An Antibody Fv on a MarR-Family Regulator: Edits at the Interface, Posed and Answered

Arg107 is the residue to learn first on this target. In the starting model the light chain holds it twice: L:Asp51 forms a salt bridge with it, and the backbone of L:Gly31 hydrogen-bonds to it. Around it lie another arginine (Arg110), several acids (Glu68, Asp113, Asp118, Glu148, Glu151) and a patch near His56. The target is a winged helix-turn-helix transcriptional regulator of the MarR family, from an unclassified Demequina; the binder is an antibody Fv.

The structures are computed, and every verdict below rests on a predicted interface, not a measured affinity. Binder residues carry the prefix H: (heavy chain) or L: (light chain); target residues carry none. Numbering is sequential along each chain shown. Each design edits the parent sequence, the best so far, and replaces it only if predicted to be better.

Target sequence: MTGTDVPDEIRESLETVDGAVMSLRRFASSARPDQTAGGDRLEMSTVLVVDAVSRHGGRATVGAVATELHVVSTTATRLVDRAETAGMVTREASPDDGRRVEVLLTRRGRELDAQALDFRVERLSTLLADWDPARIARFAADLAQFAEAAEAQQRERGTR
Starting binder: VH: EVQLVESGAEVKKPGSSVKVSCKASGGVFSYLYITWVRQAPGQGLEWVGGFLIRYGIRNYAQKFQGRVTITADESTSTAYMELTSLTSEDTAVYYCARQLIHHFGALDPWGQGTLVTVSS VL: DIQLTQSPSSLSASVGDRVTITCQASQDGNGYLNWYQQKPGKAPNLLIYDDSRLRTGVPSRFRGSGSGTDFTFTISSLQPEDIATYYCQQDDNGRLTFGQGTRLEIK

Co-folded model of the target and the binder:
């Protein structure tokens, strides 16, 4: 793929997307739920582990957590250990493969996940307060498709 | 506001297979967790299995392991449940439903159901 | 595997009555309990999720409570449109389990 093949008519739009993505990286880094939730003084890493497991349907290998958090396997193991010590996850042997260990949410972990989601949704509602529902729905659909395309491209590079 | 629409009723002979479709609209299809639940006439609800599409994760109830296959076609936003080696005990209404990821196990919305009748 | 047992299996009550249905899990599966309403000839509808949270649009006369193995569903003032079968349901580590159902009729 060469950058010189980009049509002029969409180039300005693509540069705008690039600038927005750069800004969002800074936003995501600075606005973490545990710093503002106040009720549970849990480490951000624990909130992120819980979210990763939840997005995998409530069960995830340590490798899946590592992929979701963009960390190496040894780091993911340490983060899962801390989340387990905090009472938010447990480890169990997979019923399908007894040698495979899966991370599951405890009830406290599920409560944390729901509270953190409510906080993030409320924050998004504030950011989009002036948007009507139809516009929000279109934005959500486009953003989700873009994120999926980016993840798919990353997987292809990771296998080379 | 996700909506789920299922394929029409089917009559099958014992030993054959059935493939029920569930077309989703609203939301982003690859982000859905599609679950199948059946209900025999006059009976309660029985979980069959589910498919968390984004991650390719399939879960099947032990009773159906080896006979059920759940798939999805992103180009048509349609999930499928195929059940093989049918017997009269498989006569039921087959529902698809969206399982809420952050509200563990909760199913909302449901399709209208597909009656599958297995008779000789 | 967790089994969910609802009590009673059926009941009749008058409009305005308080109705209570219980759901007992055979063991604590570390999962939330959900409640569904199914009217004759229709698909089930989610009423209550995460033990006690009402789905948007569900009337406030419906309530869920409990934790661990013992859960309760209550209709504070029964209405004619509440004729249905009610199911509890739980996620046991990726496996969904339903109660056997409670058939509710109006006298």
């Amino acid at each position: 793929m060469t950058g010189t093949d980009v049509p002029d008519e969409i180039r300005e739009s693509l540069e705008t997307v690039d600038g927005a993505v750069m800004s969002l990286r800074r936003f995501a880094s600075s606005a973490r739920p545990d710093q503002t939730a106040g009720g549970d003084r849990l480490e951000m890493s624990t909130v992120l582990v819980v979210d990763a497991v939840s997005r995998h349907g409530g069960r995830a290998t340590v490798g899946a957590v590592a992929t979701e958090l963009h960390v190496v396997s040894t780091t993911a193991t340490r983060l899962v250990d801390r989340a387990e010590t905090a009472g938010m996850v447990t480890r169990e042997a997979s019923p399908d493969d007894g040698r495979r260990v899966e991370v599951l949410l405890t009830r406290r972990g599920r409560e944390l996940d729901a509270q953190a989601l409510d906080f993030r949704v409320e924050r998004l509602s504030t950011l989009l307060a002036d948007w009507d529902p139809a516009r929000i729905a279109r934005f959500a659909a486009d953003l989700a498709q873009f994120a999926e395309a980016a993840e798919a491209q990353q997987r292809e590079r990771g296998t080379r | 506001e996700v909506q789920l629409v299922e394929s029409g009723a089917e009559v099958k002979k014992p030993g054959s297979s059935v493939k029920v479709s569930c077309k989703a609209s609203g939301g982003v299809f690859s982000y859905l967790y599609i679950t199948w639940v059946r209900q025999a006439p006059g009976q309660g609800l029985e979980w069959v299995g589910g498919f968390l599409i984004r991650y390719g994760i399939r879960n099947y109830a032990q009773k159906f392991q080896g006979r059920v296959t759940i798939t999805a076609d992103e180009s048509t936003s349609t999930a499928y449940m195929e059940l093989t080696s049918l017997t009269s005990e498989d006569t039921a209404v087959y529902y698809c439903a969206r399982q809420l990821i952050h509200h563990f196990g909760a199913l909302d919305p449901w399709g209208q159901g597909t009656l599958v009748t297995v008779s000789s | 595997d967790i089994q969910l047992t609802q009590s009673p299996s059926s009941l009749s009550a008058s409009v305005g009555d308080r109705v209570t249905i219980t759901c007992q899990a055979s063991q604590d599966g570390n999962g939330y309990l959900n409640w569904y309403q199914q009217k004759p000839g229709k698909a089930p509808n989610l009423l209550i999720y995460d033990d006690s949270r009402l789905r948007t649009g569900v009337p406030s006369r419906f309530r869920g409570s409990g934790s661990g193995t013992d859960f309760t569903f209550t209709i504070s003032s029964l209405q004619p449109e509440d004729i249905a079968t009610y199911y509890c349901q739980q996620d046991d580590n990726g496996r969904l389990t339903f109660g056997q159902g409670t058939r509710l009729e109006i006298k």

1. Problem: H:Phe104, in CDR-H3, packs on Ser54, Leu105 and Arg110. L:Tyr32, in CDR-L1, packs on Arg110. What does H:F104E/L:Y32I do?
Solution: The design is predicted to be harmful, by a wide margin. Neither new side chain can be placed reliably in the model. One likely factor is that isoleucine lacks an aromatic ring, a good partner for an arginine such as Arg110.

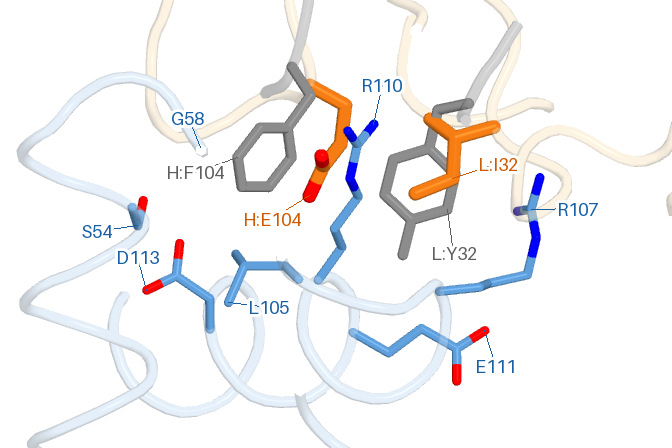
Close-up of H:F104E/L:Y32I laid onto the earlier design's pose, old side chains gray, new ones orange and target residues blue, among them Ser54, Leu105 and Arg110. These views use one predicted model apiece and draw its polar contacts as dashes; the text goes by what most predictions agree on, which may be fewer bonds.

2. Problem: H:His102, in CDR-H3, hydrogen-bonds to Ser54 and Asp113 and packs on Leu117. L:Arg53 (CDR-L2) forms a salt bridge with Asp118. L:Asn93 (CDR-L3) packs on Leu104, and its backbone hydrogen-bonds to Arg59. L:Asn30 (CDR-L1) only grazes Arg107 and Arg110. How does H:H102N/L:N30D/L:R53G/L:N93E fare?
Solution: It is predicted to bind much more weakly. The model gives no trustworthy placement for the four replacements. Glycine has no charge to offer Asp118, which probably contributes, but the edits are not separated.

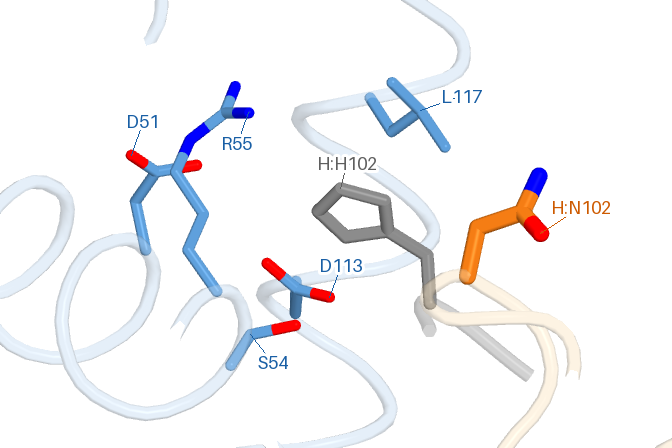
Close-up of H:H102N laid onto the earlier design's pose, with Asp51, Ser54, Arg55, Asp113 and Leu117.

3. Problem: Two CDR-H2 residues meet the His56 patch. H:Tyr55 packs on Arg55 and His56 and hydrogen-bonds to Glu68; H:Ile57 packs on His56. What follows from H:Y55F/H:I57V?
Solution: The pair is expected to hurt. The new contacts cannot be read with confidence. Phenylalanine has no hydroxyl, so the hydrogen bond to Glu68 is presumably lost, while valine is slightly smaller than isoleucine.

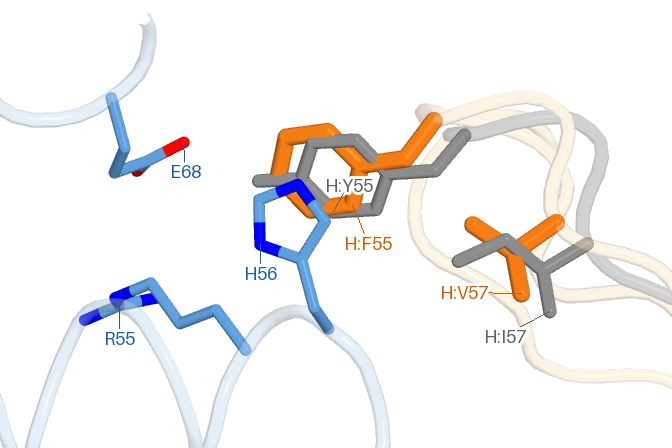
Close-up of H:Y55F/H:I57V, with Arg55, His56 and Glu68.

4. Problem: H:Val28, in CDR-H1, packs on Ala141 and Ala144, and L:Tyr32 packs on Arg110. Does H:V28I/L:Y32W change the prediction?
Solution: It is predicted to be harmless, with no real gain, so the parent sequence stays. H:Ile28 packs on Ala144 and Gln145, and L:Trp32 reaches Glu111 as well as Arg110. Each edit keeps the character of the old side chain, greasy or aromatic, which may be why little changes.

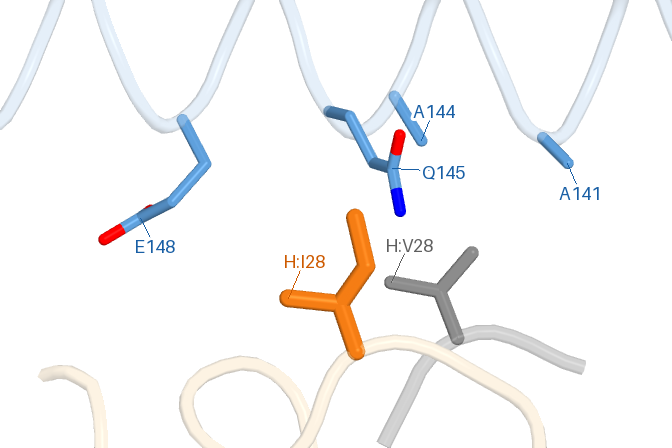
Close-up of H:V28I, with Ala141, Ala144, Gln145 and Glu148.

5. Problem: H:Y55N/H:H102V/L:D91Y/L:N93Q touches three contacts already met: H:Tyr55 with Arg55, His56 and Glu68; H:His102 with Ser54, Asp113 and Leu117; L:Asn93 with Arg59 and Leu104. The fourth residue, L:Asp91 in CDR-L3, has only a glancing contact with Arg110. What is the result?
Solution: A large predicted loss. No dependable pose emerges for the edited residues. Valine's side chain cannot hydrogen-bond as histidine's does to Ser54 and Asp113, a plausible part of the damage.

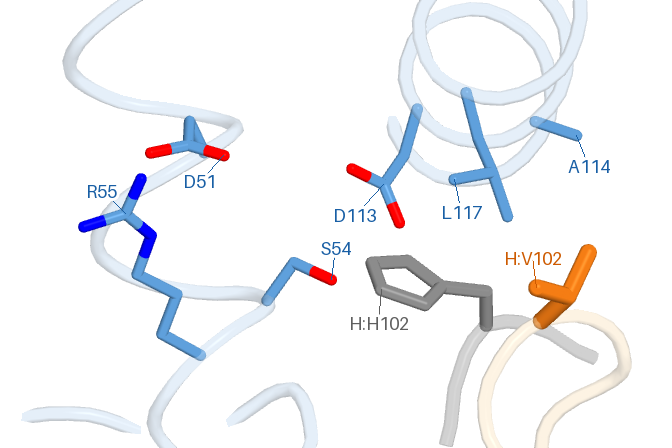
Close-up of H:H102V, with Asp51, Ser54, Arg55, Asp113, Ala114 and Leu117.

6. Problem: L:Tyr32 packs on Arg110; L:Asn93 packs on Leu104 and bonds to Arg59 through its backbone. What does L:Y32F/L:N93Y do?
Solution: The design is predicted to be helpful, and both edits join the parent sequence. L:Phe32 now packs on Arg107, Arg110 and Glu111. L:Tyr93 packs on Gly58, Arg59, Leu104, Leu105 and Arg110, and its side chain hydrogen-bonds to the backbone of Leu105. The larger aromatic at 93 probably covers more of the target, though the two edits came together.

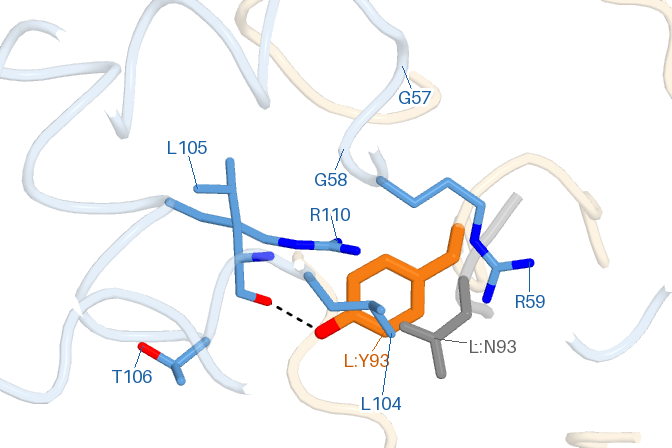
Close-up of L:N93Y, with Gly57, Gly58, Arg59, Leu104, Leu105, Thr106 and Arg110.

7. Problem: H:Leu52 (CDR-H2) packs on His56, and H:Arg54 beside it forms a salt bridge with Glu151. L:Asp51 pairs with Arg107. L:Asn30 now packs on Arg107, and its backbone hydrogen-bonds to Arg110. What happens with H:L52I/H:R54T/L:N30D/L:D51L?
Solution: It is computed to be very unfavorable. The modelled positions of the new residues are too uncertain to interpret. Threonine and leucine carry no charge, so the salt bridges to Glu151 and Arg107 cannot form, a likely cost.

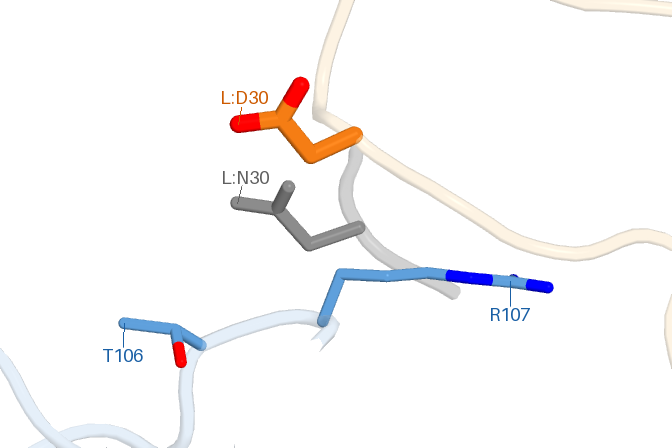
Close-up of L:N30D, with Thr106 and Arg107.

8. Problem: In CDR-H3, H:Ile101 packs on Arg55, and H:His102 bonds to Ser54 and Asp113 while packing on Arg55 and Leu117. L:Gly31 holds Arg107 through its backbone, and L:Tyr93 covers Gly58 through Arg110. What is the effect of H:I101Y/H:H102I/L:G31Y/L:Y93E?
Solution: The design is expected to hurt badly. Its contacts cannot be assigned. Isoleucine, like valine before it, cannot replace histidine's side-chain hydrogen bonds, which may explain some of the loss.

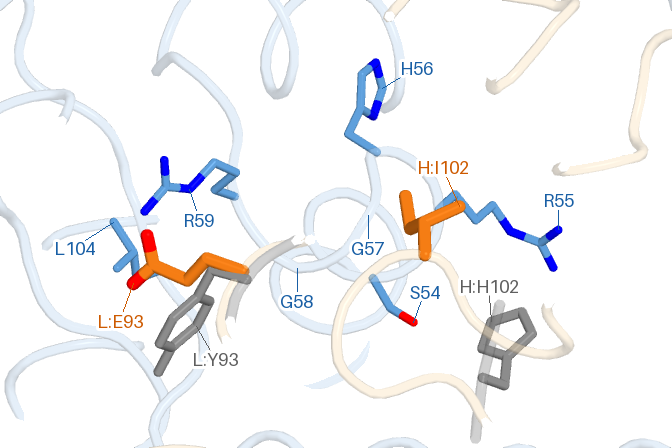
Close-up of L:Y93E/H:H102I laid onto the earlier design's pose, with Ser54, Arg55, His56, Gly57, Gly58, Arg59 and Leu104.

9. Problem: H:Ile57 packs on His56. L:Asn30 packs on Arg107 and bonds to Arg110 through its backbone. Can H:I57L/L:N30V stand in?
Solution: A large loss is predicted. Without a reliable pose, the contacts do not explain why such modest changes cost so much, or which edit matters more.

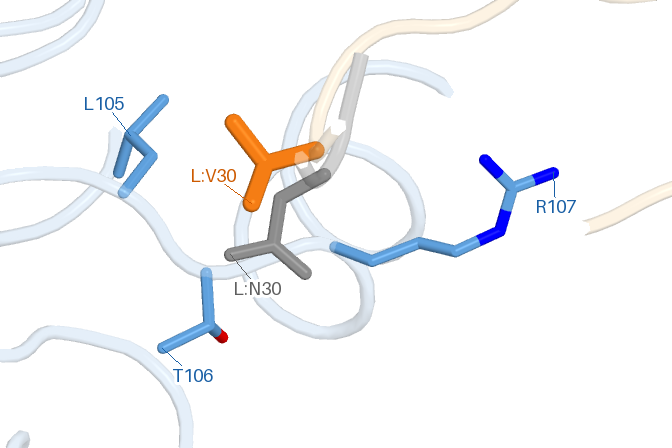
Close-up of L:N30V, with Leu105, Thr106 and Arg107.

10. Problem: H:Ser30 (CDR-H1) barely meets Glu148. H:Tyr55 packs on Arg55 and His56 and bonds to Glu68. L:Asn30 lies against Arg107, and L:Leu33 (CDR-L1) has no steady target contact. How does H:S30R/H:Y55S/L:N30E/L:L33V compare?
Solution: It is predicted to bind more tightly, and all four edits are carried forward. H:Arg30 forms a salt bridge with Glu148. H:Ser55 gives up the old packing but hydrogen-bonds to the backbone of Arg55, while H:Arg54 gains a salt bridge with Glu68. L:Glu30 hydrogen-bonds to the backbone of Arg107 and keeps its own backbone bond to Arg110. L:Val33 still touches nothing. Opposite charges meeting at Glu148 probably help, but no single edit can claim the gain.

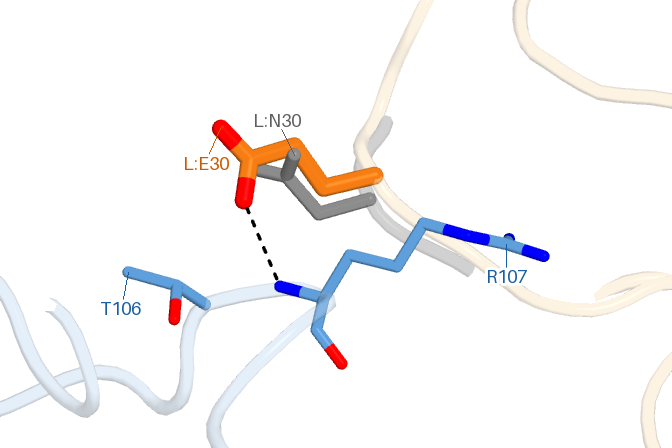
Close-up of L:N30E, with Thr106 and Arg107.

11. Problem: H:Tyr33 (CDR-H1) has no steady target contact, whereas H:Phe104 packs on Ser54, Leu105, Arg110 and Asp113. What does H:Y33Q/H:F104A cost?
Solution: Almost nothing: the design is predicted to be neutral, and the parent sequence stays. H:Ala104 only brushes Arg110, H:Ser55 loses its hydrogen bond and L:Tyr93 no longer packs on Arg110, yet H:Ile101 gains packing on Arg55. The bulk of H:Phe104 may therefore matter less than its many contacts suggest.

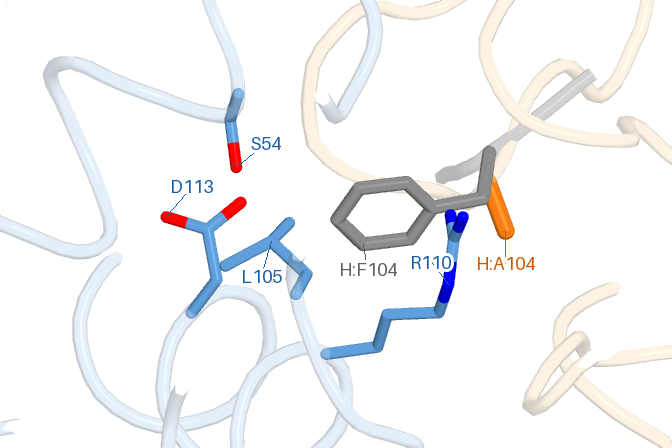
Close-up of H:F104A, with Ser54, Leu105, Arg110 and Asp113.

12. Problem: L:Phe32 packs on Arg107, Arg110 and Glu111; L:Asp91 lies at the edge of Arg110. What does L:F32Y/L:D91P do?
Solution: It is computed to be strongly unfavorable. L:Tyr32 keeps only Glu111, and L:Pro91 still just skims Arg110. H:Ser55 loses its hydrogen bond and L:Tyr93 its packing on Gly58, though H:Ile101 gains Arg55. Proline also removes a negative charge near Arg110, a plausible cost.

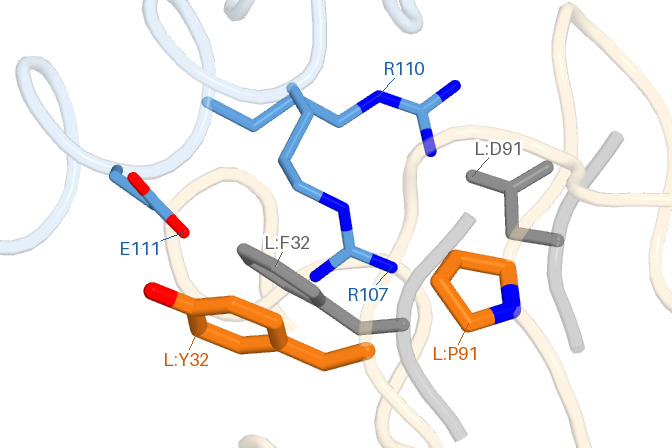
Close-up of L:F32Y/L:D91P, with Arg107, Arg110 and Glu111.

13. Problem: H:Leu52 and H:Ile57 pack on His56, H:Arg54 forms salt bridges with Glu68 and Glu151, and L:Gly94 (CDR-L3) barely reaches Gly57. What results from H:L52M/H:R54V/H:I57S/L:G94A?
Solution: The predicted loss is large. H:Met52 shifts to Arg55, H:Ser57 stays on His56 and adds a hydrogen bond, and L:Ala94 makes only light contact. H:Val54 touches nothing steadily. Being uncharged, it cannot pair with the two glutamates, probably a substantial part of the harm.

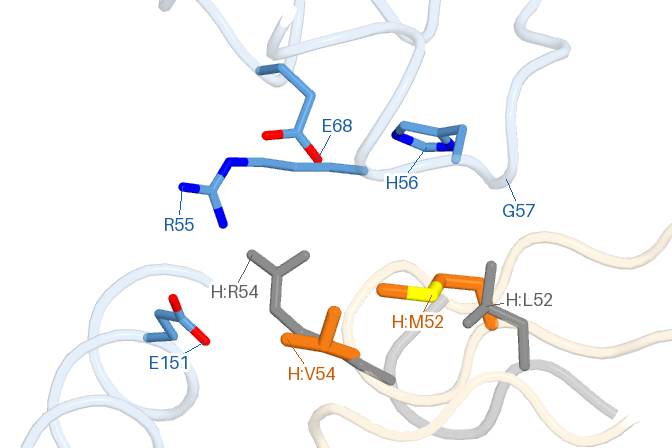
Close-up of H:L52M/H:R54V, with Arg55, His56, Gly57, Glu68 and Glu151.

14. Problem: H:Phe104 packs on Ser54, Leu105, Arg110 and Asp113. H:Ala106, also in CDR-H3, has no steady target contact. What does H:F104A/H:A106V do?
Solution: A gain is predicted, and both edits enter the parent sequence. H:Ala104 hardly meets Arg110, H:Val106 still touches nothing, and H:Ile101 now packs on Arg55. These contacts do not fully account for the gain, and neither edit is isolated.

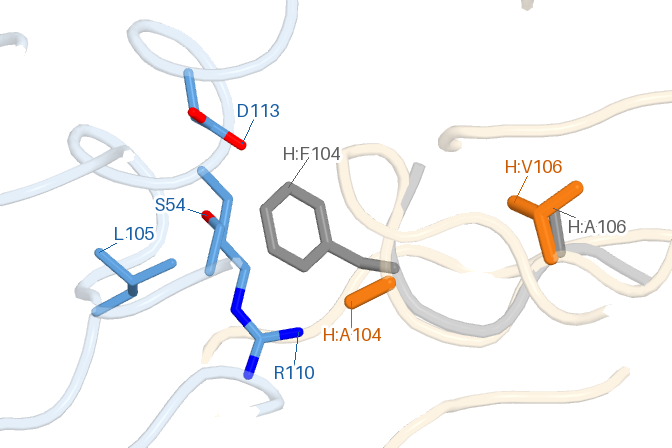
Close-up of H:F104A/H:A106V, with Ser54, Leu105, Arg110 and Asp113.

15. Problem: H:His102 packs on Arg55, Asp113 and Leu117 and hydrogen-bonds to Asp113. L:Tyr93 packs from Gly58 to Arg110 and bonds to the backbone of Leu105. How does H:H102N/L:Y93W do?
Solution: It is predicted to bind far more weakly, with neither replacement confidently placed. Tryptophan is bulkier than tyrosine and may not fit the same space, but the two edits cannot be told apart.

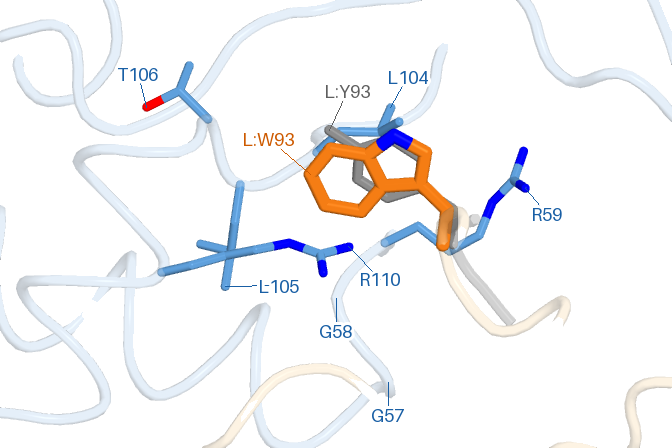
Close-up of L:Y93W, with Gly57, Gly58, Arg59, Leu104, Leu105, Thr106 and Arg110.

16. Problem: H:Arg30 pairs with Glu148, though it also lies near the like-charged Arg155. H:Tyr31 (CDR-H1) packs on Ala144, L:Tyr93 covers the Leu104 strand, and L:Gly94 barely meets Gly57. What does H:R30L/H:Y31D/L:Y93P/L:G94D do?
Solution: The design is predicted to be severely harmful, and the binder settles in a different pose. H:Leu30 only skims Arg25 and Ala28, H:Asp31 contacts nothing steadily, and L:Pro93 packs on Leu79. L:Asp94 pairs with Arg82 and bonds to Met44 and Ser45, but sits close to the like-charged Glu43. Losing the positive charge that met Glu148 may help unseat the old pose.

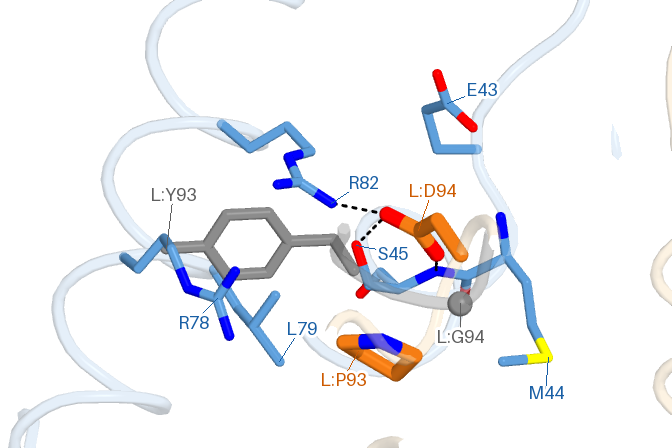
Close-up of L:Y93P/L:G94D, the old binder laid onto the new pose, with Glu43, Met44, Ser45, Arg78, Leu79 and Arg82.

17. Problem: H:Arg30 pairs with Glu148, H:Tyr31 packs on Ala144, H:Ser55 bonds to the backbone of Arg55, and H:Ile57 packs on His56. What becomes of H:R30K/H:Y31R/H:S55D/H:I57P?
Solution: It is expected to hurt greatly. H:Lys30 pairs with Glu148 and Glu151, and H:Arg31 also pairs with Glu151. But H:Asp55 has no steady contact, H:Pro57 only grazes His56 and Thr61, and L:Glu30 and L:Tyr93 lose their hydrogen bonds. The added charge pairs apparently do not repay these losses.

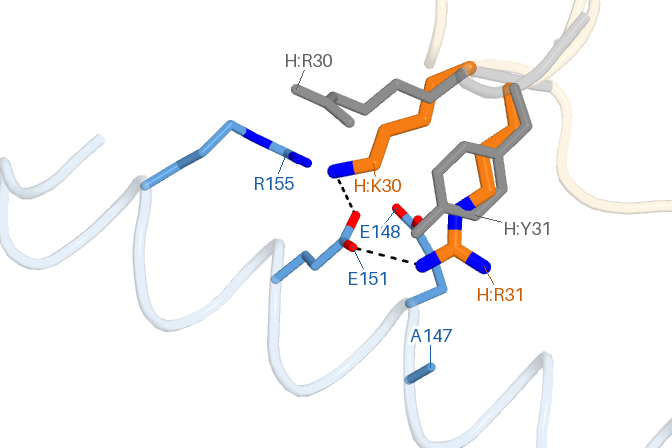
Close-up of H:R30K/H:Y31R, the old binder laid onto the new pose, with Ala147, Glu148, Glu151 and Arg155.

The overall best is the parent sequence as design 14 left it. It differs from the starting binder by H:S30R/H:Y55S/H:F104A/H:A106V and L:N30E/L:Y32F/L:L33V/L:N93Y. It is predicted to be far better than the start, with moderate confidence in its modelled interface; whether it binds is unknown.

Final binder: VH: EVQLVESGAEVKKPGSSVKVSCKASGGVFRYLYITWVRQAPGQGLEWVGGFLIRSGIRNYAQKFQGRVTITADESTSTAYMELTSLTSEDTAVYYCARQLIHHAGVLDPWGQGTLVTVSS VL: DIQLTQSPSSLSASVGDRVTITCQASQDGEGFVNWYQQKPGKAPNLLIYDDSRLRTGVPSRFRGSGSGTDFTFTISSLQPEDIATYYCQQDDYGRLTFGQGTRLEIK

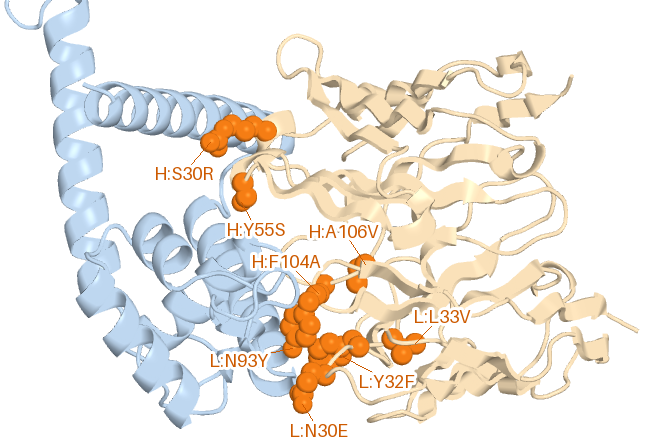
The whole final complex, target pale blue and binder pale orange, with side chains that differ from the start as orange spheres.

What does this target want from a binder? The predictions favor opposite charges around its arginines and acids: L:Asp51 for Arg107, L:Arg53 for Asp118, H:Arg54 for Glu68 and Glu151, and a basic residue at H:30 for Glu148. They favor an aromatic at L:32, with phenylalanine in the best design, and tyrosine at L:93, where glutamate, glutamine, tryptophan and proline all appear in losing designs. At H:102 they favor histidine; asparagine, valine and isoleucine each came with a large predicted loss. H:Ile57 is best left alone on His56, since valine, leucine, serine and proline all fell in losing designs. Serine suits H:55 and glutamate L:30, while H:104 tolerates alanine. What to avoid is stripping charge from the salt bridges or trading away the aromatics at L:32 and L:93. Most of these edits were tried in company, so each lesson is a lead to test singly, not a settled rule.